The target is profilin from rosids.

Target sequence: MSWQTYVDDHLMCDIDGHHLTSAAIVGHDGSVWAQSSNFPQFKPEEIAAIMKDFEEPGSLAPTGLHLGGTKYMVIQGEPGAVIRGKKGSGGVTVKKTGQALIFGIYDEPLTPGQCNMIVERLGDYLIDQGL

Starting minibinder: GYFARLERELETDLRVNQSVLASAQAFLRRQAASGDPDPALIGFAKYQARMAKKDIRSLRVQLRVVRRLVRRFPGN

Modelled complex:
Amino acid sequence: MSWQTYVDDHLMCDIDGHHLTSAAIVGHDGSVWAQSSNFPQFKPEEIAAIMKDFEEPGSLAPTGLHLGGTKYMVIQGEPGAVIRGKKGSGGVTVKKTGQALIFGIYDEPLTPGQCNMIVERLGDYLIDQGL
Amino acid sequence: GYFARLERELETDLRVNQSVLASAQAFLRRQAASGDPDPALIGFAKYQARMAKKDIRSLRVQLRVVRRLVRRFPGN
Repeated sequence: MSWQTYVDDHLMCDIDGHHLTSAAIVGHDGSVWAQSSNFPQFKPEEIAAIMKDFEEPGSLAPTGLHLGGTKYMVIQGEPGAVIRGKKGSGGVTVKKTGQALIFGIYDEPLTPGQCNMIVERLGDYLIDQGL
Repeated sequence: GYFARLERELETDLRVNQSVLASAQAFLRRQAASGDPDPALIGFAKYQARMAKKDIRSLRVQLRVVRRLVRRFPGN
């Protein structure tokens, strides 16, 4: 099995002639399992802060979600399961599974809902498989 | 109007799910033709196709209702 295939063929799949800006699958410890070639280079402390919000929902809201030096305003997510961020016309969805974090970054013409669908379907599937 | 906007949003969601379904089906065909198919990736592609089909069916039902409202209440 190739984690890179999940990123390249499924997270970065065609969505009505468009696709996510970038995507990645990252371990809870910040280790990169796979990423699209243009996924931003992030710092370990950014992953640690995200994991803290999954464990203590709301911890990111006062300061924002930081990824690769980009700051996203935290918007309505699913506590312990999904964190969603917004910046201008784009945003990010982070889905937590038992073993990993699935990231999708989008911009217009993709909508937040389309990004959420792609990222969260993979996450839900991996959870169902015990991952 | 409101109903016309909702119709356009549902039509967009329908096209998106049709595109996702097509991508999953194309991936499954490539795996079937492969000398080294990956059961885990096949499992996900089948799941993705199933979810997309479910959403397409739901969206088609919703569109039938909304299209009647658009005809009955033009300008809304």

All structures and binding effects described here come from computation, not from experiment.

Problem 1. The starting design is the first template. What do the binder substitutions F44H, Y47W and A52Q, all in its second helix, do to it?

Solution. Predicted binding is far weaker. In the template, F44 lies against target Y6, H10, L122 and Y125, Y47 rests on target R121 and Y125, and A52 grazes that same arginine. The mutant cannot be placed reliably, so its contacts are unknown. Polar histidine may suit the largely hydrophobic site poorly, but no substitution is tested alone.

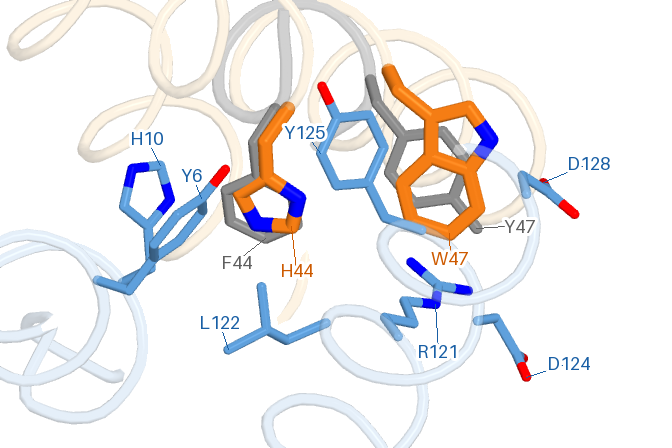
Binder F44H and Y47W near target Y6, H10, R121 and Y125, with old side chains gray, new ones orange and target residues blue. In every panel, a dashed line is a polar contact in that particular model; only those that persist from model to model count as bonds in the text.

Problem 2. How does the template respond to S19Y and F27T in its first helix?

Solution. The mutant is predicted to bind far more weakly. Binder S19 hydrogen-bonds to target D14 and the backbone of D16, while binder F27 covers target T5, D9 and H10. No dependable complex emerges for the mutant. Tyrosine might crowd the target loop, or threonine might be too small to replace the ring.

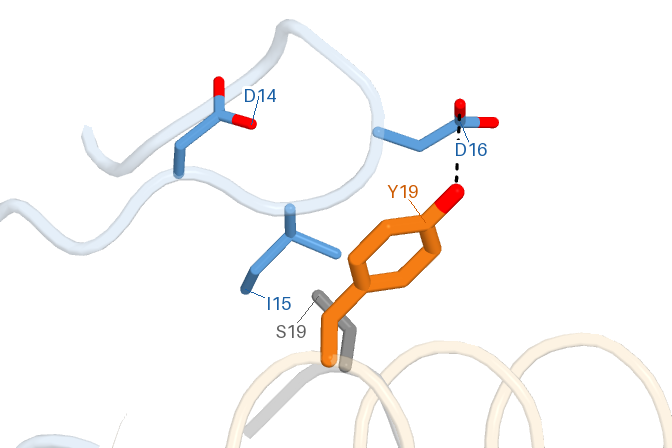
Binder S19Y beside target D14, I15 and D16.

Problem 3. What follows from V16F alone, in the first helix?

Solution. Predicted binding is stronger, and this mutant becomes the template. Valine touches target I15 and Q114; phenylalanine keeps both and reaches target M117 and I118. Covering more hydrophobic surface apparently outweighs the hydrogen bonds lost from binder N17 to target R121 and from binder S19 to target D14.

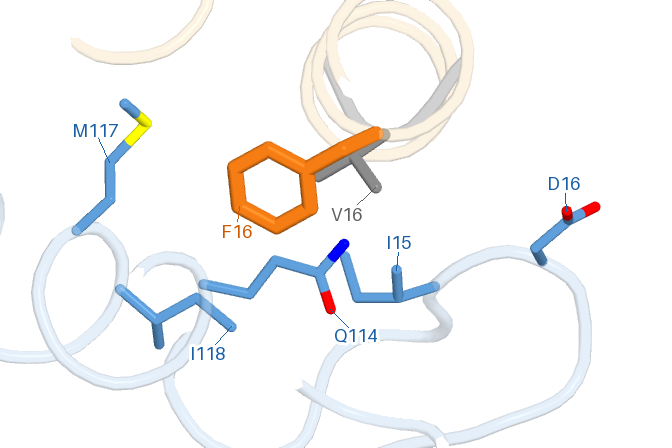
Binder V16F with target I15, Q114, M117 and I118.

Problem 4. What happens when F16V is combined with A40H and R72L in the second helix?

Solution. Predicted binding is about the same, so the template stays. V16 gives up target M117 and I118, but hydrogen bonds return from binder N17 to target R121 and from binder S19 to the backbone of target D14. Binder position 40 gains a backbone hydrogen bond to target Y6, while position 72 makes no lasting contact either way. Gains and losses may cancel.

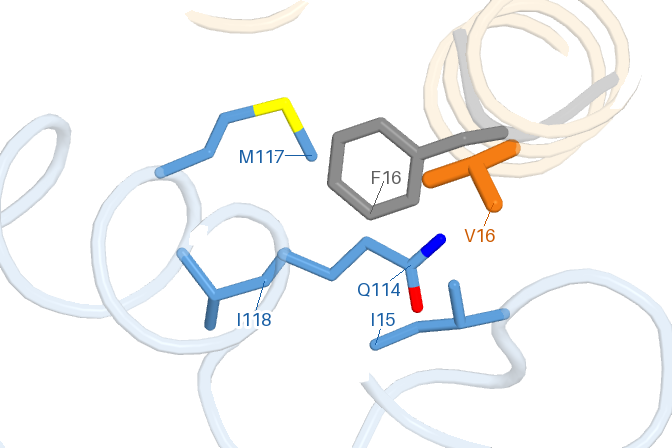
Binder F16V beside target I15, Q114, M117 and I118.

Problem 5. What is the effect of F44L with A52E, both in the second helix?

Solution. Binding is far weaker in the prediction, and the mutant has no trustworthy placement. Leucine is hydrophobic but may not fill the space that F44 occupies among target Y6, H10, L122 and Y125. Glutamate replaces an alanine that only brushes target R121, and its share of the loss cannot be separated.

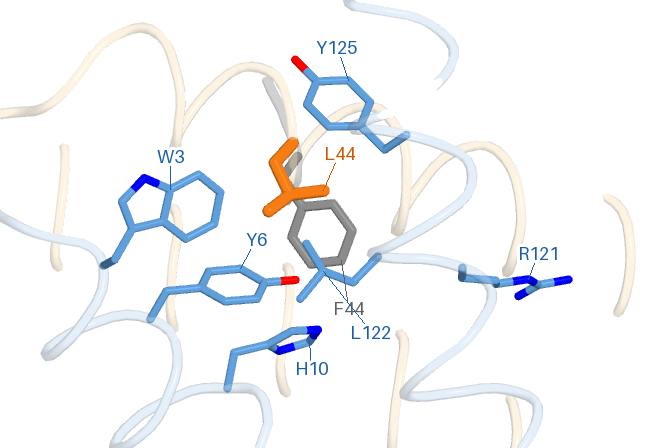
Binder F44L among target Y6, H10, L122 and Y125.

Problem 6. How does a mutant with S23F and F27N in the first helix fare?

Solution. Its predicted binding is far weaker. Binder S23 sits at the edge of contact with target D9 and C13, where phenylalanine may be too bulky. Asparagine at 27 removes the ring lying over target T5, D9 and H10. Either could matter, but the modelled complex is too uncertain to show new contacts.

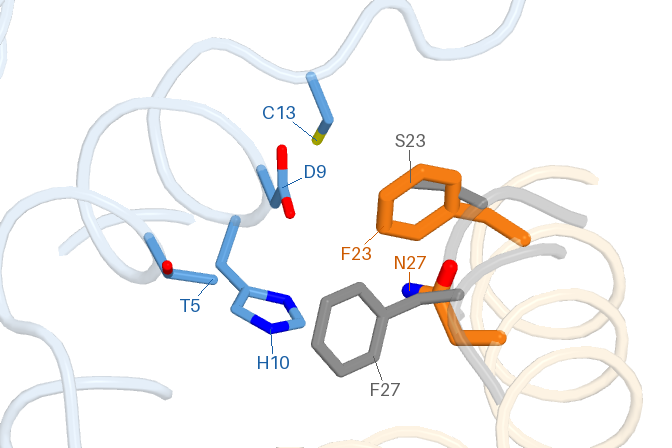
Binder F27N and S23F near target T5, D9, H10 and C13.

Problem 7. What comes of S19H in the first helix and L41N in the second?

Solution. Predicted binding becomes far stronger, and both substitutions join F16 in the template. Like leucine, N41 rests against target T5 and Y6, but its amide also hydrogen-bonds to target H10 and the backbone of S2 and Y6. Nearby, binder D38 gains a hydrogen bond to the backbone of target S2. Binder H19 stays against target I15 and trades a hydrogen bond to the D16 backbone for packing against that residue. The new polar network is a plausible cause, although the credit belongs to the pair.

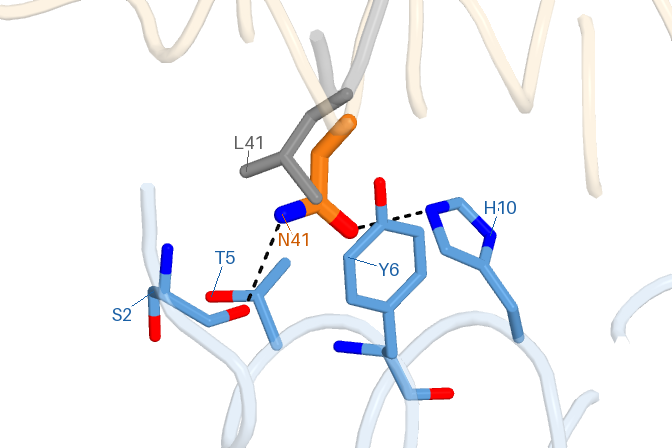
Binder L41N with target S2, T5, Y6 and H10.

Problem 8. What does G43R, in the second helix, do to this template?

Solution. Predicted binding hardly changes, and glycine is kept. Arginine, like glycine, only skims target Y125, so its length and charge seem to find no partner. Hydrogen bonds from binder A40 and N41 to target Y6, and from binder F44 to target Y125, disappear without evident cost.

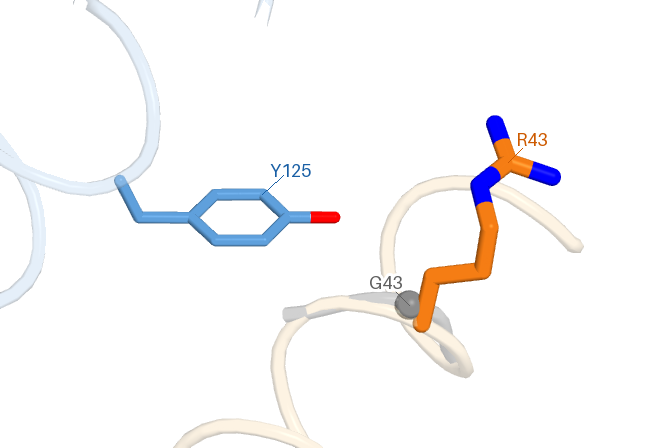
Binder G43R next to target Y125.

Problem 9. How do F16T, N41F and A45T act together?

Solution. They make predicted binding far weaker. T16 hydrogen-bonds to target Q114 but no longer reaches I118. F41 lies against target T5, Y6, D9 and H10 without any of asparagine's hydrogen bonds, and T45 loses alanine's marginal contact with target H10. Binder H19 also stops packing against target I15 and D16. A polar group at 16 and a nonpolar ring at 41 probably reverse what these sites prefer.

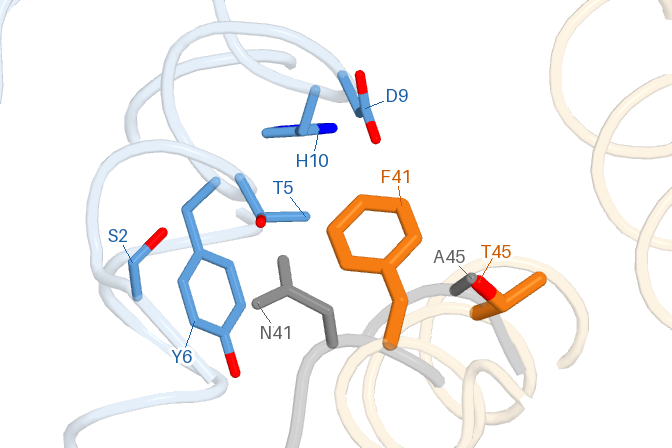
Binder N41F and A45T near target S2, T5, Y6, D9 and H10.

Problem 10. What results from V20Q and S23L in the first helix, with M51E in the second?

Solution. The result is far weaker predicted binding. Binder V20 packs against target M117 and binder M51 against target R121, whereas their polar replacements make only glancing contacts. E51 forms no salt bridge with the arginine despite its charge. L23 gains contact with target C13, but the salt bridge from binder R30 to target D9 is lost. Reduced nonpolar packing may contribute to the decline.

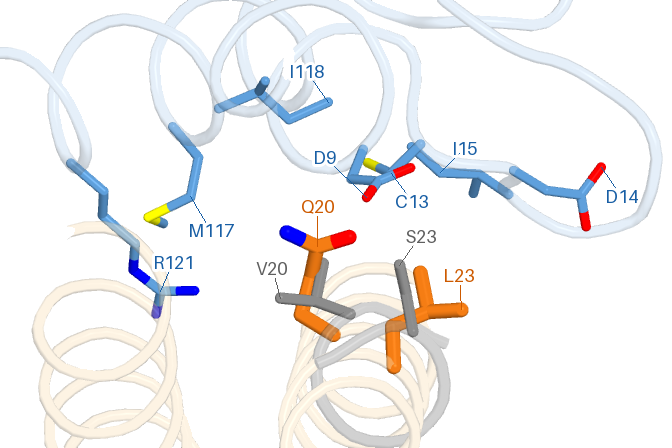
Binder V20Q and S23L near target D9, C13, I15, M117 and I118.

Problem 11. What if the template takes F27W, N41L and F44W?

Solution. Predicted binding is far weaker, with no reliable arrangement of the two proteins. Leucine cannot reproduce the side-chain hydrogen bonds of N41 to target S2, Y6 and H10. The tryptophans may also be too large for the phenylalanine sites flanking target H10, though these effects cannot be told apart.

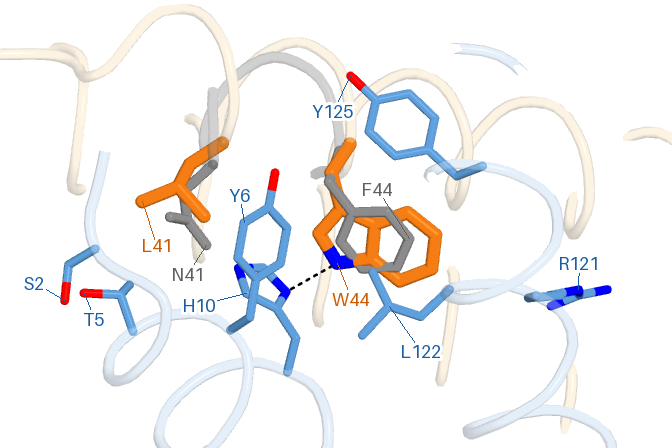
Binder F44W and N41L among target S2, Y6, H10, L122 and Y125.

Problem 12. How does A40F, near the start of the second helix, compare with the template?

Solution. It is predicted to bind more weakly. Phenylalanine keeps alanine's contact with target M1 and its backbone hydrogen bond to target Y6, and adds packing against target W3, Y6, L126 and L131. These contacts do not explain the loss; touching more of the target does not guarantee a gain.

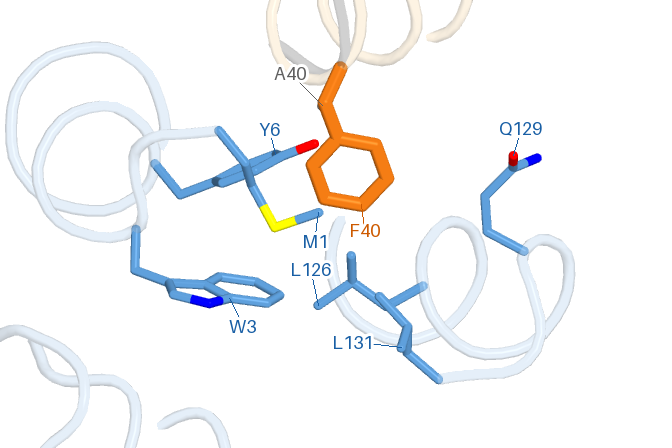
Binder A40F with target M1, W3, Y6, L126 and L131.

Problem 13. What does F16V do on its own?

Solution. Predicted binding weakens. Valine retains target I15 and Q114 but loses M117 and I118, and the restored hydrogen bond from binder N17 to target R121 apparently does not compensate. This agrees with Problem 3 and suggests that, in Problem 4, the accompanying substitutions offset the cost.

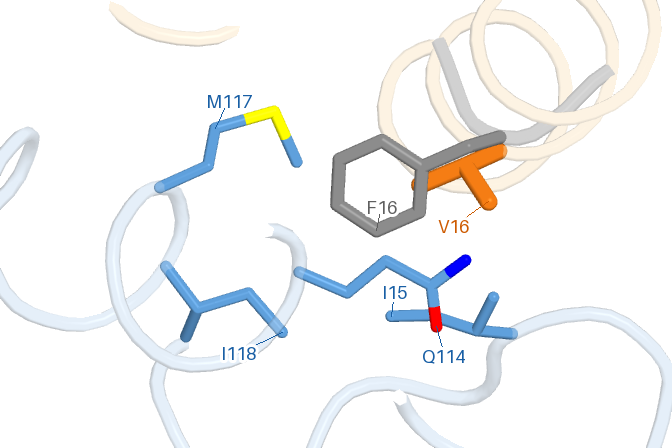
Binder F16V facing target I15, Q114, M117 and I118.

Problem 14. F27Y adds a hydroxyl to a ring in the first helix. What is its effect?

Solution. The prediction is weaker binding. Both rings lie against target T5, D9 and H10, so the contacts offer no clear reason. The hydroxyl gains no hydrogen bond to the target and may be costly to shield from water.

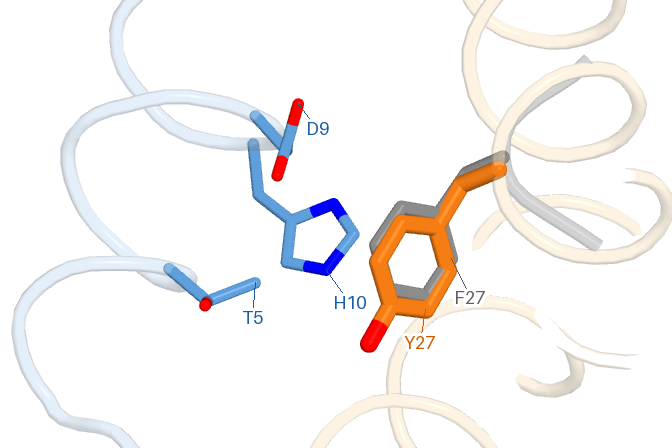
Binder F27Y over target T5, D9 and H10.

Problem 15. How do F44Y, Q48N and A52S, along one face of the second helix, affect the template?

Solution. Predicted binding is stronger, and all three enter the template. Y44 preserves the ring's contacts with target Y6, H10, R121, L122 and Y125 and adds a hydrogen bond to the backbone of L122, so this hydroxyl appears to find a partner. The shorter N48 keeps glutamine's hydrogen bond to target R121, and S52 forms another where alanine scarcely reached. The added bonds may explain the gain, but none is isolated.

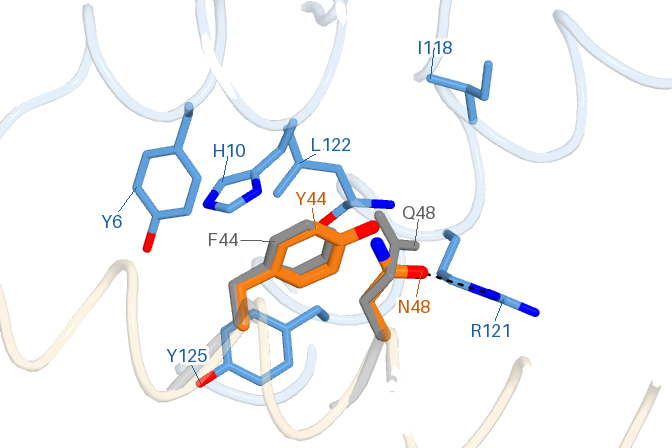
Binder F44Y and Q48N among target Y6, H10, R121, L122 and Y125.

Problem 16. What happens with F27L, Y47W and N48Q?

Solution. This mutant's predicted binding is far weaker. L27 loses target T5 and D9 and only grazes H10. W47 keeps target Y125 but shifts from R121 toward D124 and D128, while Q48 still hydrogen-bonds to target R121. The links from binder R30 to target D9 and from binder D38 to target S2 also vanish. Losing the ring at 27 is a likely contributor, consistent with Problems 2 and 6, although each involves other substitutions.

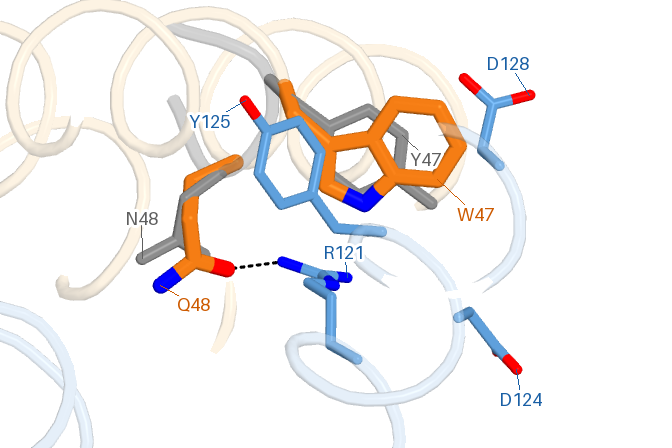
Binder Y47W and N48Q near target R121, D124, Y125 and D128.

The best design overall is the mutant from Problem 15. It carries V16F, S19H, L41N, F44Y, Q48N and A52S, and its predicted binding is far stronger than that of the start.

Final sequence: GYFARLERELETDLRFNQHVLASAQAFLRRQAASGDPDPANIGYAKYNARMSKKDIRSLRVQLRVVRRLVRRFPGN

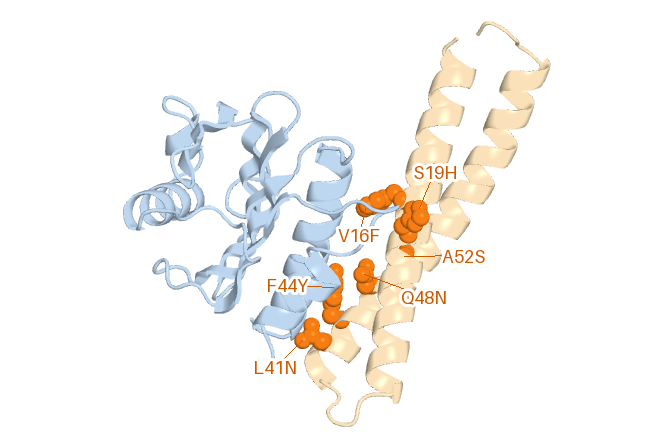
The final complex, with the target pale blue, the binder pale orange and side chains that differ from the start as orange spheres.

On the binder's first helix, the predictions favor phenylalanine at 16, reaching target M117 and I118, and phenylalanine at 27, covering target T5, D9 and H10. Single substitutions support both choices. Around them, the favored design places H19 against target I15 and D16, V20 against target M117, and R30 in a salt bridge with target D9.

On the second helix, where the evidence comes mostly from combined substitutions, the predictions favor asparagine at 41 to hydrogen-bond near the target's N terminus, and tyrosine at 44 to pack among target Y6, H10 and Y125 while bonding to the L122 backbone. Target R121 is met by packing from binder Y47 and M51, hydrogen bonds from N48 and S52, and a salt bridge from D55.

The predictions argue against valine at binder position 16, tyrosine at 27 and phenylalanine at 40. Less conclusively, they disfavor smaller side chains at 27, nonpolar ones at 41, polar ones at 20 and 51, tryptophan at 47, and histidine, leucine or tryptophan at 44.